Scientist: The surface this antibody Fv covers is a patch of helices and neighbouring loops, partly hydrophobic and partly charged, on a bacterial DUF2384 domain-containing protein.

The target sequence is: MAARLPLIAEVNHAVDALGMYRAELARILCLKCYDVSDSMQLELLLGEDPEITYRAKRFVYLYALLDKQFSGDTANMAHWIRRENVFLGTTPLLAMVDQGGMEDVIAIISKGV

The starting design is: VH: QVQLVQSGAEVKKPGASVKVSCKASGYSFLFSEIHWVRQAPGQGLEWIGKILPAIDLAHFNQKFEDRATLTVDRSTSTVYMELSSLRSEDTAVYYCAKRELFSLGYWGQGTTVTVSS VL: DIQMTQSPSSLSASVGDRVTITCRTSGNINRRLAWYQQKPGKAPKLLIYNAKVLADAVPSRFSGSGSGTDYTLTISSLQPEDFATYYCQHNSKNTWTFGGGTKVEIK

The two are predicted to dock like this:
Amino acid sequence: MAARLPLIAEVNHAVDALGMYRAELARILCLKCYDVSDSMQLELLLGEDPEITYRAKRFVYLYALLDKQFSGDTANMAHWIRRENVFLGTTPLLAMVDQGGMEDVIAIISKGV
Amino acid sequence: QVQLVQSGAEVKKPGASVKVSCKASGYSFLFSEIHWVRQAPGQGLEWIGKILPAIDLAHFNQKFEDRATLTVDRSTSTVYMELSSLRSEDTAVYYCAKRELFSLGYWGQGTTVTVSS
Amino acid sequence: DIQMTQSPSSLSASVGDRVTITCRTSGNINRRLAWYQQKPGKAPKLLIYNAKVLADAVPSRFSGSGSGTDYTLTISSLQPEDFATYYCQHNSKNTWTFGGGTKVEIK
């Protein structure tokens, strides 16, 4: 068991590092409310909704793998998620919105970027 | 080199449970899904389910959802598949396999499970 | 759930023949399809993934084609070691499904 930051802090770190808009995060976490501009609102959802929590954990894990593969190069990570990927037929960022898409992107990162 | 080594053959009575292990080596265990597939004698391949070891995220074929369990021992890089309430129809060879991109690129040697009175 | 139909269920062919095996799906799987070869008593072996991409160390006589709902595995010149059962498999979303299999028998 490793010492870990709270999930909301990990989510916010990944969002900042990847240069994501909150609307993009909202789609990946499958939130019904489009206005997740307030970090306190997201923190409450992560505390109360197990499905959103599971999506957030997948997203944070995906970021951790990407960070490792790029050795912390946030500019190249941000570019990578926005470039069309031949195995996905779309960008990794758009794929993460789809059912099973985060697992698909994780599988690509695990192969090597 | 990726290796998946499974536990040995099992003989069980109807109503019992079986737990098959799959020990992985040669890759970053936490980062790749492990899938389970079975094959009854003379039959085709049947997908049971999958697990992502890093976060214990499992998905199952609907047929098996109420009887199958996938667990992980991260310290030994081992995935376990448990099937409960066994019937004679569960007699099969059970394989674990590692996800490689959008396919199952590496397979264990298989574990024969025989369910008989 | 997306249904898969693999055909034929078996075929007999001579060494040197071109063999074609098909896999049809009830919905578009967007080329998310793999082909496997299995010999008796052995684990399956990956041949093709993403419908068309040949796996490492697989002979070039194997090829895959198709899109949408119709996919094909072709063996351009059948060899004695190609006696086996072949399976298609889709991985659209979080559910993975195998076709029923095609047993290829060498005359």
């Amino acid at each position: 068991m490793a010492a870990r930051l709270p999930l909301i802090a990990e989510v916010n770190h990944a969002v900042d590092a990847l240069g994501m808009y909150r609307a993009e995060l909202a789609r990946i976490l499958c939130l019904k409310c489009y206005d997740v501009s307030d970090s306190m609102q997201l923190e409450l959802l992560l505390g109360e909704d197990p499905e959103i929590t599971y999506r957030a954990k997948r997203f944070v894990y995906l970021y951790a793998l990407l960070d490792k593969q790029f050795s912390g190069d946030t500019a190249n990570m941000a570019h990578w998620i926005r470039r069309e990927n031949v195995f996905l037929g779309t960008t990794p960022l758009l794929a993460m919105v789809d059912q099973g898409g985060m697992e698909d992107v994780i599988a690509i990162i695990s192969k090597g970027v | 080199q990726v290796q998946l080594v499974q536990s040995g053959a099992e003989v069980k009575k109807p109503g019992a449970s079986v737990k098959v292990s799959c020990k992985a080596s040669g890759y970053s265990f936490l980062f790749s899904e492990i899938h389970w597939v079975r094959q009854a004698p003379g039959q085709g391949l049947e997908w049971i389910g999958k697990i992502l070891p890093a976060i214990d995220l499992a998905h199952f074929n609907q047929k098996f959802e109420d009887r199958a369990t996938l667990t992980v021992d991260r310290s030994t890089s081992t995935v376990y598949m448990e099937l409960s309430s066994l019937r004679s129809e569960d007699t099969a060879v059970y394989y674990c396999a590692k996800r490689e991109l959008f396919s199952l690129g590496y397979w264990g040697q298989g574990t024969t499970v025989t369910v008989s009175s | 759930d997306i249904q898969m139909t693999q055909s034929p269920s078996s075929l007999s062919a001579s060494v040197g023949d071109r063999v074609t095996i098909t896999c049809r799906t009830s919905g578009n799987i967007n080329r998310r399809l793999a082909w496997y070869q299995q010999k008796p008593g052995k684990a399956p072996k990956l041949l093709i993934y993403n419908a068309k991409v040949l796996a490492d160390a697989v002979p070039s006589r194997f090829s895959g084609s198709g899109s949408g709902t119709d996919y094909t595995l072709t063996i351009s010149s059948l060899q004695p070691e190609d006696f086996a059962t072949y399976y298609c498999q889709h991985n659209s979303k979080n559910t993975w499904t195998f076709g029923g299999g095609t047993k290829v028998e060498i005359k």

How does the binder sit there?

Colleague: All structures and binding outcomes here are predictions from a computed model of the interface, not measurements. Numbering is sequential along each chain. Heavy-chain CDR-H1 and CDR-H2 lie against the helix bearing target Y61, while CDR-H3 covers target F87 and I108. Heavy-chain R99 and light-chain R32 both form salt bridges with target D104.

Scientist: The first trial is light-chain R32->K, in CDR-L1. What happens?

Colleague: It is predicted to strengthen binding and becomes the working design. Lysine keeps the salt bridge to target D104, and heavy-chain L52 gains contact with target I106. The slimmer positive group may let the interface settle more closely.

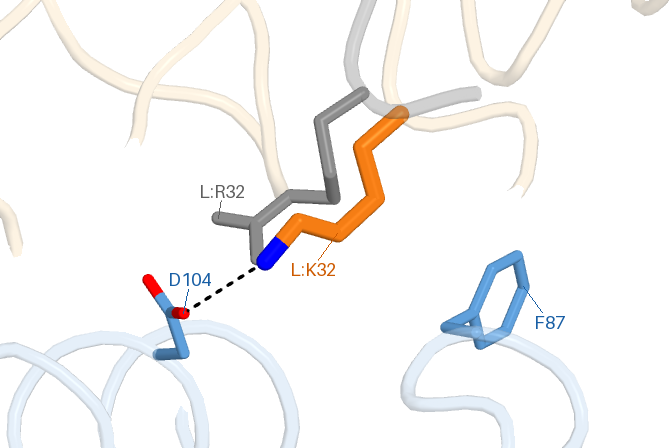
Light-chain R32->K beside target F87 and D104, with the old side chain gray, the new one orange and target residues blue. Each close-up shows one of several predicted models, with close polar atoms joined by dashes; the description keeps to bonds found in a majority of the models.

Scientist: What about heavy-chain L52->F in CDR-H2, with light-chain N30->D/N50->V in CDR-L1 and CDR-L2?

Colleague: That is a large predicted loss, with no reliable pose. Beforehand, heavy-chain L52 rests against target Y61 and I106, light-chain N50 meets target F87, and light-chain N30 has no stable partner. Phenylalanine might crowd its site, but the three effects cannot be separated.

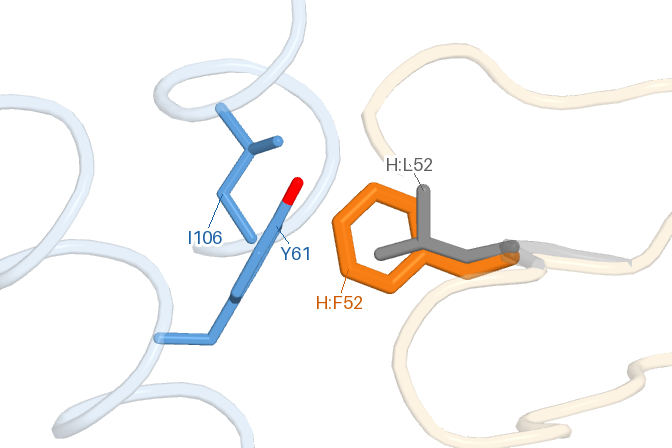
Heavy-chain L52->F overlaid on the earlier pose, with target Y61 and I106.

Scientist: And light-chain N94->D, in CDR-L3?

Colleague: It ranks worse. Asparagine hydrogen-bonds to target E103, whereas aspartate pairs with target R55 and R58 but lies near the like-charged E51. Heavy-chain K50 gains a salt bridge to target E103, heavy-chain E33 comes near that same acid, and several packing contacts disappear. The new bridges apparently fail to cover those costs.

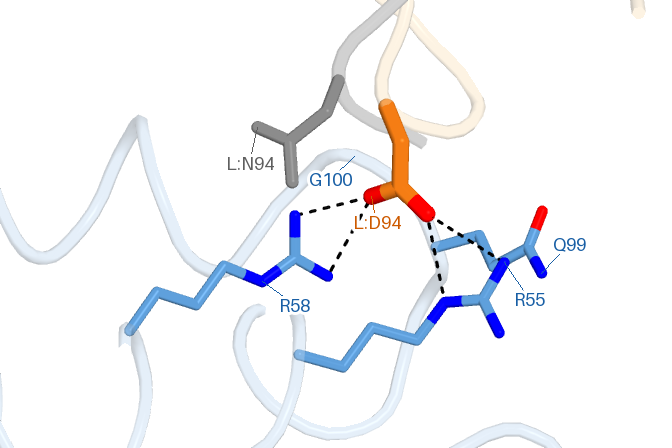
Light-chain N94->D with target R55, R58, Q99 and G100, the old binder overlaid on the new pose.

Scientist: How does light-chain N30->Y fare?

Colleague: It is predicted to bind far more weakly. Where asparagine has no lasting contact, tyrosine only grazes target F87, L88 and G89. Heavy-chain F31 loses its backbone hydrogen bond to target S110, and contacts with target I106 and Q99 go too. The ring seems to disturb this pose for little return.

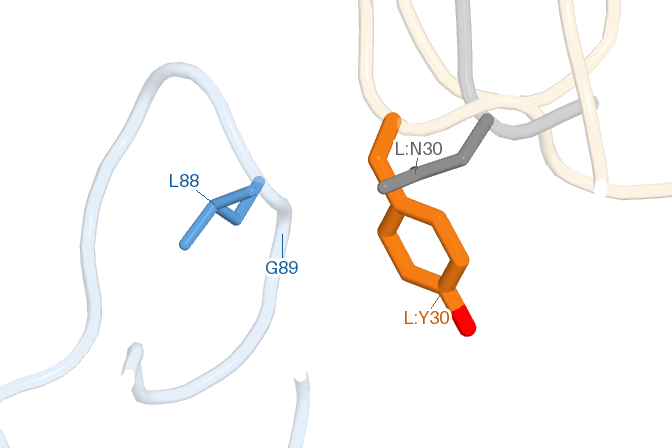
Light-chain N30->Y beside target L88 and G89.

Scientist: Next is heavy-chain E33->D, in CDR-H1.

Colleague: That is far inferior by the score, and the model cannot place the binder with confidence. The glutamate only brushes target E103, so the contacts do not explain why shortening it costs so much.

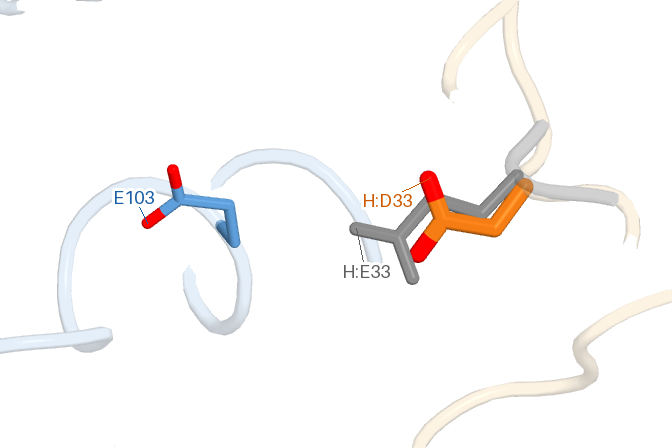
Heavy-chain E33->D with target E103.

Scientist: Suppose heavy-chain F31->Y, in CDR-H1, is combined with light-chain N30->Y/N94->D?

Colleague: The combination is a predicted gain, and all three carry forward. The pose shifts. Light-chain Y30 now hydrogen-bonds to the backbone of target D98 and leans on Q99. Light-chain D94 leaves target E103 to contact Y54 and pair with R55, and heavy-chain K50 takes up target E103. Heavy-chain Y31 makes only glancing contacts, replacing phenylalanine's packing with target L65 and backbone bond to S110. Both light-chain substitutions are predicted losses alone, so their value seems to depend on context, and no single change earns the credit.

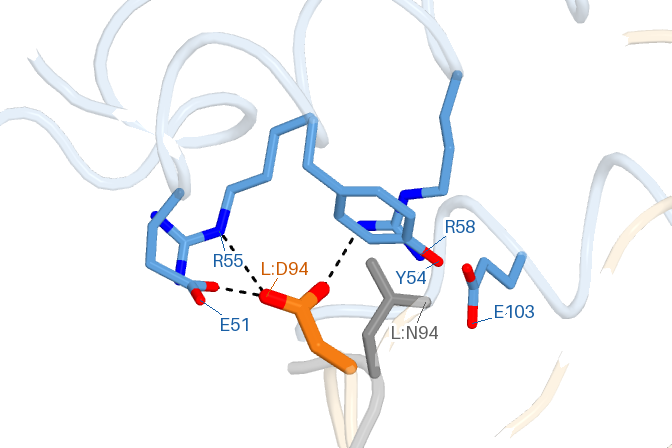
Light-chain N94->D with target E51, Y54, R55, R58 and E103, the old binder overlaid on the new pose.

Scientist: What does heavy-chain K50->F do in CDR-H2?

Colleague: It is predicted to weaken binding sharply. Phenylalanine still touches target E103 but cannot form lysine's salt bridge. That pairing probably matters more than the repulsion lysine feels from nearby target R58.

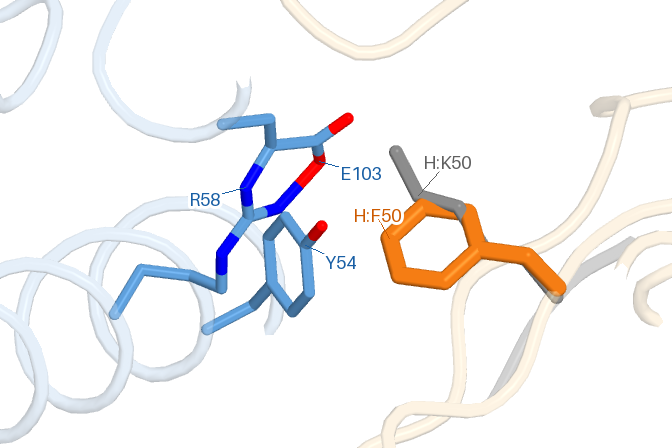
Heavy-chain K50->F with target Y54, R58 and E103.

Scientist: Now take heavy-chain F102->Y in CDR-H3, with light-chain N91->H/K93->E in CDR-L3.

Colleague: The variant ranks far worse and has no dependable pose. In the working design, heavy-chain F102 nestles among target F87, L88, D104 and I108, light-chain N91 hydrogen-bonds to target D104, and light-chain K93 skims target G100. A buried hydroxyl, a broken hydrogen bond or the charge reversal could each contribute.

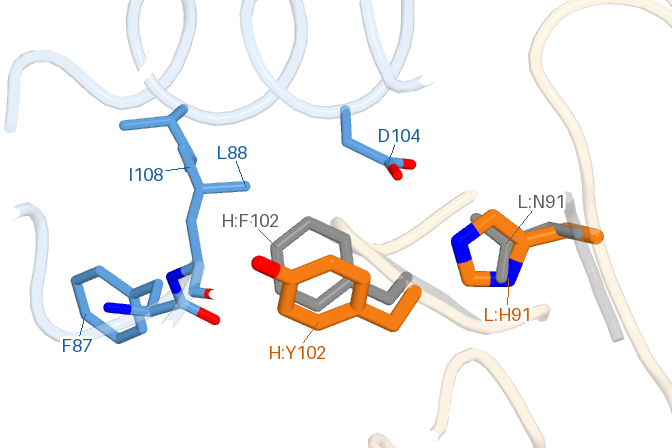
Heavy-chain F102->Y and light-chain N91->H overlaid on the earlier pose, with target F87, L88, D104 and I108.

Scientist: And light-chain S92->Y, also in CDR-L3?

Colleague: Predicted binding is about the same, so serine stays. Serine has no regular partner, while tyrosine reaches target Q99, as light-chain K32 now does. Extra contact with this polar loop residue seems to add little.

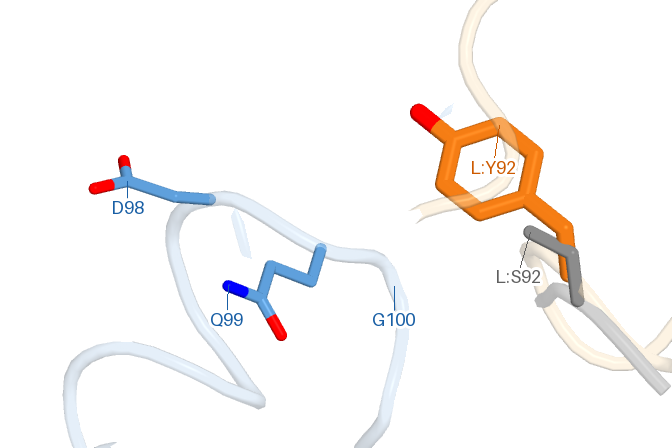
Light-chain S92->Y beside target D98, Q99 and G100.

Scientist: What comes of heavy-chain F102->H with light-chain K32->E/D94->L?

Colleague: A large predicted loss, with the binding position left uncertain. The light-chain changes remove the charges that pair with target D104 and R55, and histidine brings polarity to the largely hydrophobic site around target F87. All are plausible costs, but none is isolated.

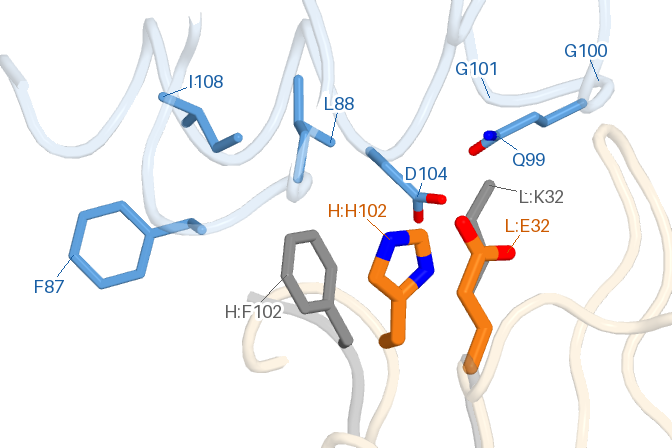
Heavy-chain F102->H and light-chain K32->E overlaid on the earlier pose, with target residues including F87, L88, D104 and I108.

Scientist: How about heavy-chain L101->R, in CDR-H3?

Colleague: It is predicted to bind much more weakly. Leucine fits against target F87, A107, I108 and K111. Arginine instead pairs with target D104 in a shifted pose, where heavy-chain R99 loses its own bridge to that acid and heavy-chain F102 loses target F87. In effect, it seems to sacrifice hydrophobic packing for a partner that is already taken.

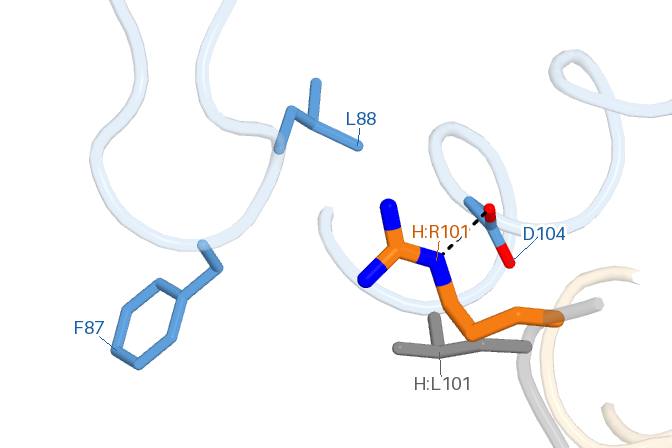
Heavy-chain L101->R with target F87, L88 and D104, the old binder overlaid on the new pose.

Scientist: Then comes heavy-chain I55->F, in CDR-H2.

Colleague: By the score, it is far inferior. Isoleucine sits against target Y61, while phenylalanine meets target Y54, K57 and R58 as the pose moves. Heavy-chain L52 loses target Y61, and heavy-chain K50 loses its bridge to target E103. The larger ring probably finds room at its neighbours' expense.

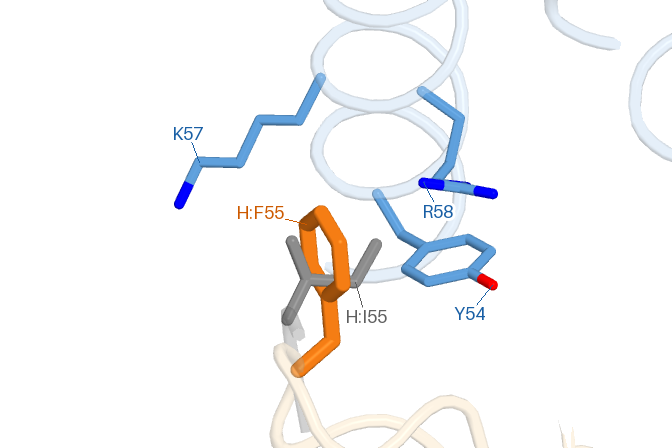
Heavy-chain I55->F with target Y54, K57 and R58, the old binder overlaid on the new pose.

Scientist: What about heavy-chain L57->Y, in the same loop?

Colleague: That ranks far worse, and no convincing pose emerges. Leucine lies along target Y54, K57 and R58, whose long side chains offer nonpolar surface. Tyrosine may be too bulky there, though that is only an inference.

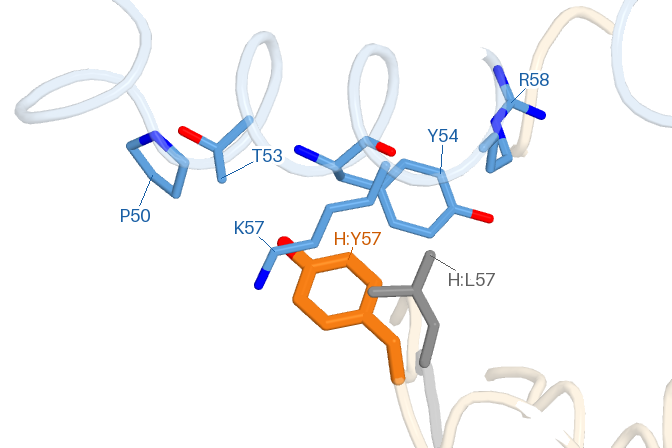
Heavy-chain L57->Y overlaid on the earlier pose, with target P50, T53, Y54, K57 and R58.

Scientist: How does heavy-chain E33->D fare on the current working design?

Colleague: Here it is predicted to bind more tightly, and it is kept. Glutamate lies near the like-charged target E103 with no salt bridge. Aspartate remains near that acid but pairs with target R58, and light-chain D94 adds packing against target R55. Since the same substitution is a large predicted loss earlier, the shifted pose may be what brings the arginine within reach.

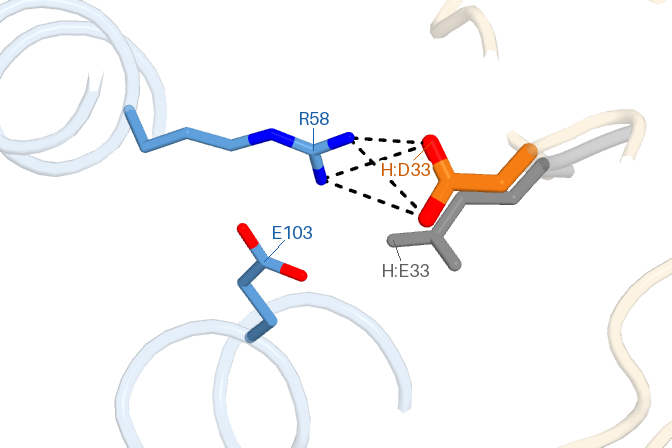
Heavy-chain E33->D with target R58 and E103.

Scientist: And heavy-chain L52->I?

Colleague: It is predicted to weaken binding. Leucine contacts both target R58 and Y61, but isoleucine keeps only Y61, and light-chain D94 loses its packing with target R55. The two are equal in size, so branching closer to the backbone probably spoils the fit.

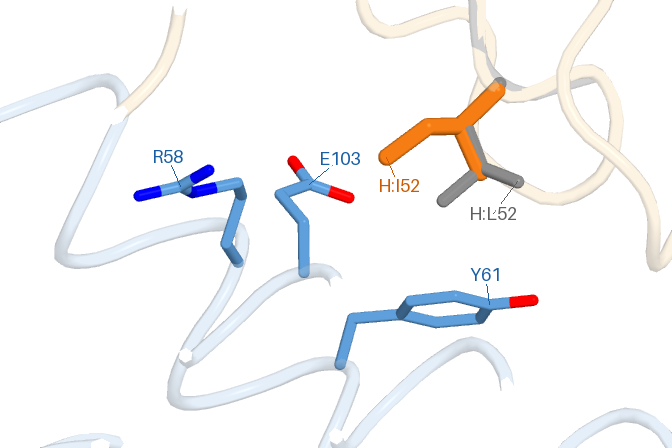
Heavy-chain L52->I with target R58, Y61 and E103.

Scientist: What does heavy-chain S28->T do in CDR-H1?

Colleague: It ranks about level and is not adopted. Serine just grazes target V113, and threonine has no consistent contact. Heavy-chain L101 loses touch with target A107, apparently at little cost. Position 28 looks peripheral.

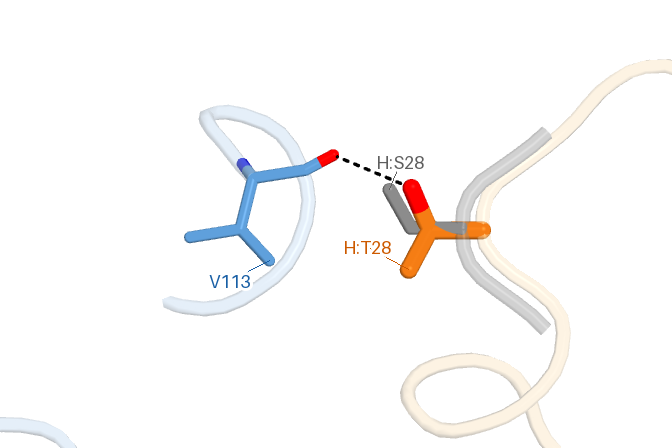
Heavy-chain S28->T beside target V113.

Scientist: Consider heavy-chain S28->Y/F102->W with light-chain D94->Q.

Colleague: Together they give a large predicted loss and no trustworthy pose. Tryptophan may overfill phenylalanine's site by target F87 and I108, glutamine cannot form the salt bridge to target R55, and tyrosine adds bulk near target V113. The trial cannot tell us which matters most.

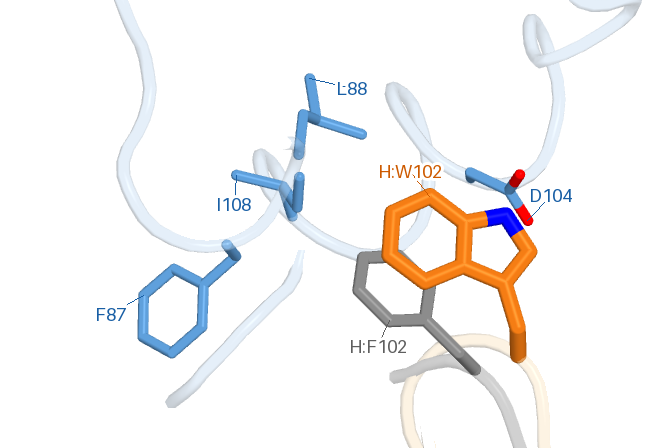
Heavy-chain F102->W overlaid on the earlier pose, with target F87, L88, D104 and I108.

Scientist: And light-chain Y30->H?

Colleague: Predicted binding is essentially unchanged, so tyrosine remains. Histidine keeps the contact with target Q99 but lacks the hydrogen bond to the D98 backbone, and light-chain N91 loses its bond to target D104. Neither bond appears decisive here.

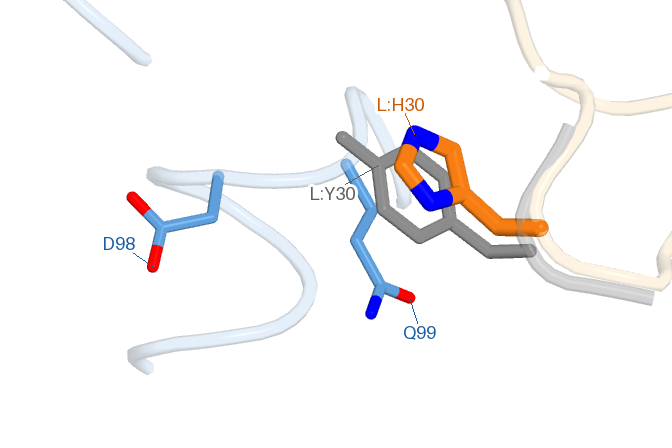
Light-chain Y30->H with target D98 and Q99.

Scientist: Which design comes out best overall?

Colleague: The one carrying heavy-chain F31->Y/E33->D and light-chain N30->Y/R32->K/N94->D. It is far superior to the start by the score, with a confidently predicted interface.

Its sequence is: VH: QVQLVQSGAEVKKPGASVKVSCKASGYSFLYSDIHWVRQAPGQGLEWIGKILPAIDLAHFNQKFEDRATLTVDRSTSTVYMELSSLRSEDTAVYYCAKRELFSLGYWGQGTTVTVSS VL: DIQMTQSPSSLSASVGDRVTITCRTSGNIYRKLAWYQQKPGKAPKLLIYNAKVLADAVPSRFSGSGSGTDYTLTISSLQPEDFATYYCQHNSKDTWTFGGGTKVEIK

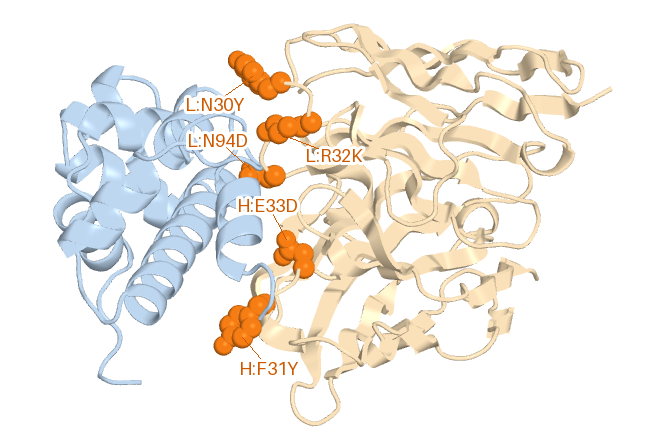
The whole final complex, with the target pale blue, the binder pale orange and side chains that differ from the start as orange spheres.

Scientist: So what does this target want from a binder?

Colleague: The predictions favor hydrophobic side chains that fit two patches closely. Heavy-chain L101 and F102 cover target F87 and I108, although F102 is only ever changed alongside other residues. Heavy-chain L52, I55 and L57 supply aliphatic packing along the helix from target Y54 to Y61.

Around those patches, they favor matched charges. Heavy-chain R99 and light-chain K32 meet target D104, and heavy-chain K50 meets target E103. In the final pose, short acids at heavy-chain 33 and light-chain 94 meet target R58 and R55, though each substitution is a predicted loss in an earlier setting. The edges look more forgiving, accepting serine or threonine at heavy-chain 28, serine or tyrosine at light-chain 92 and, in this pose, tyrosine or histidine at light-chain 30.

They argue against aromatic replacements at heavy-chain 50, 55 and 57, isoleucine at heavy-chain 52, and arginine at heavy-chain 101. Above all, they disfavor adding a contact that displaces the packing and salt bridges already in place.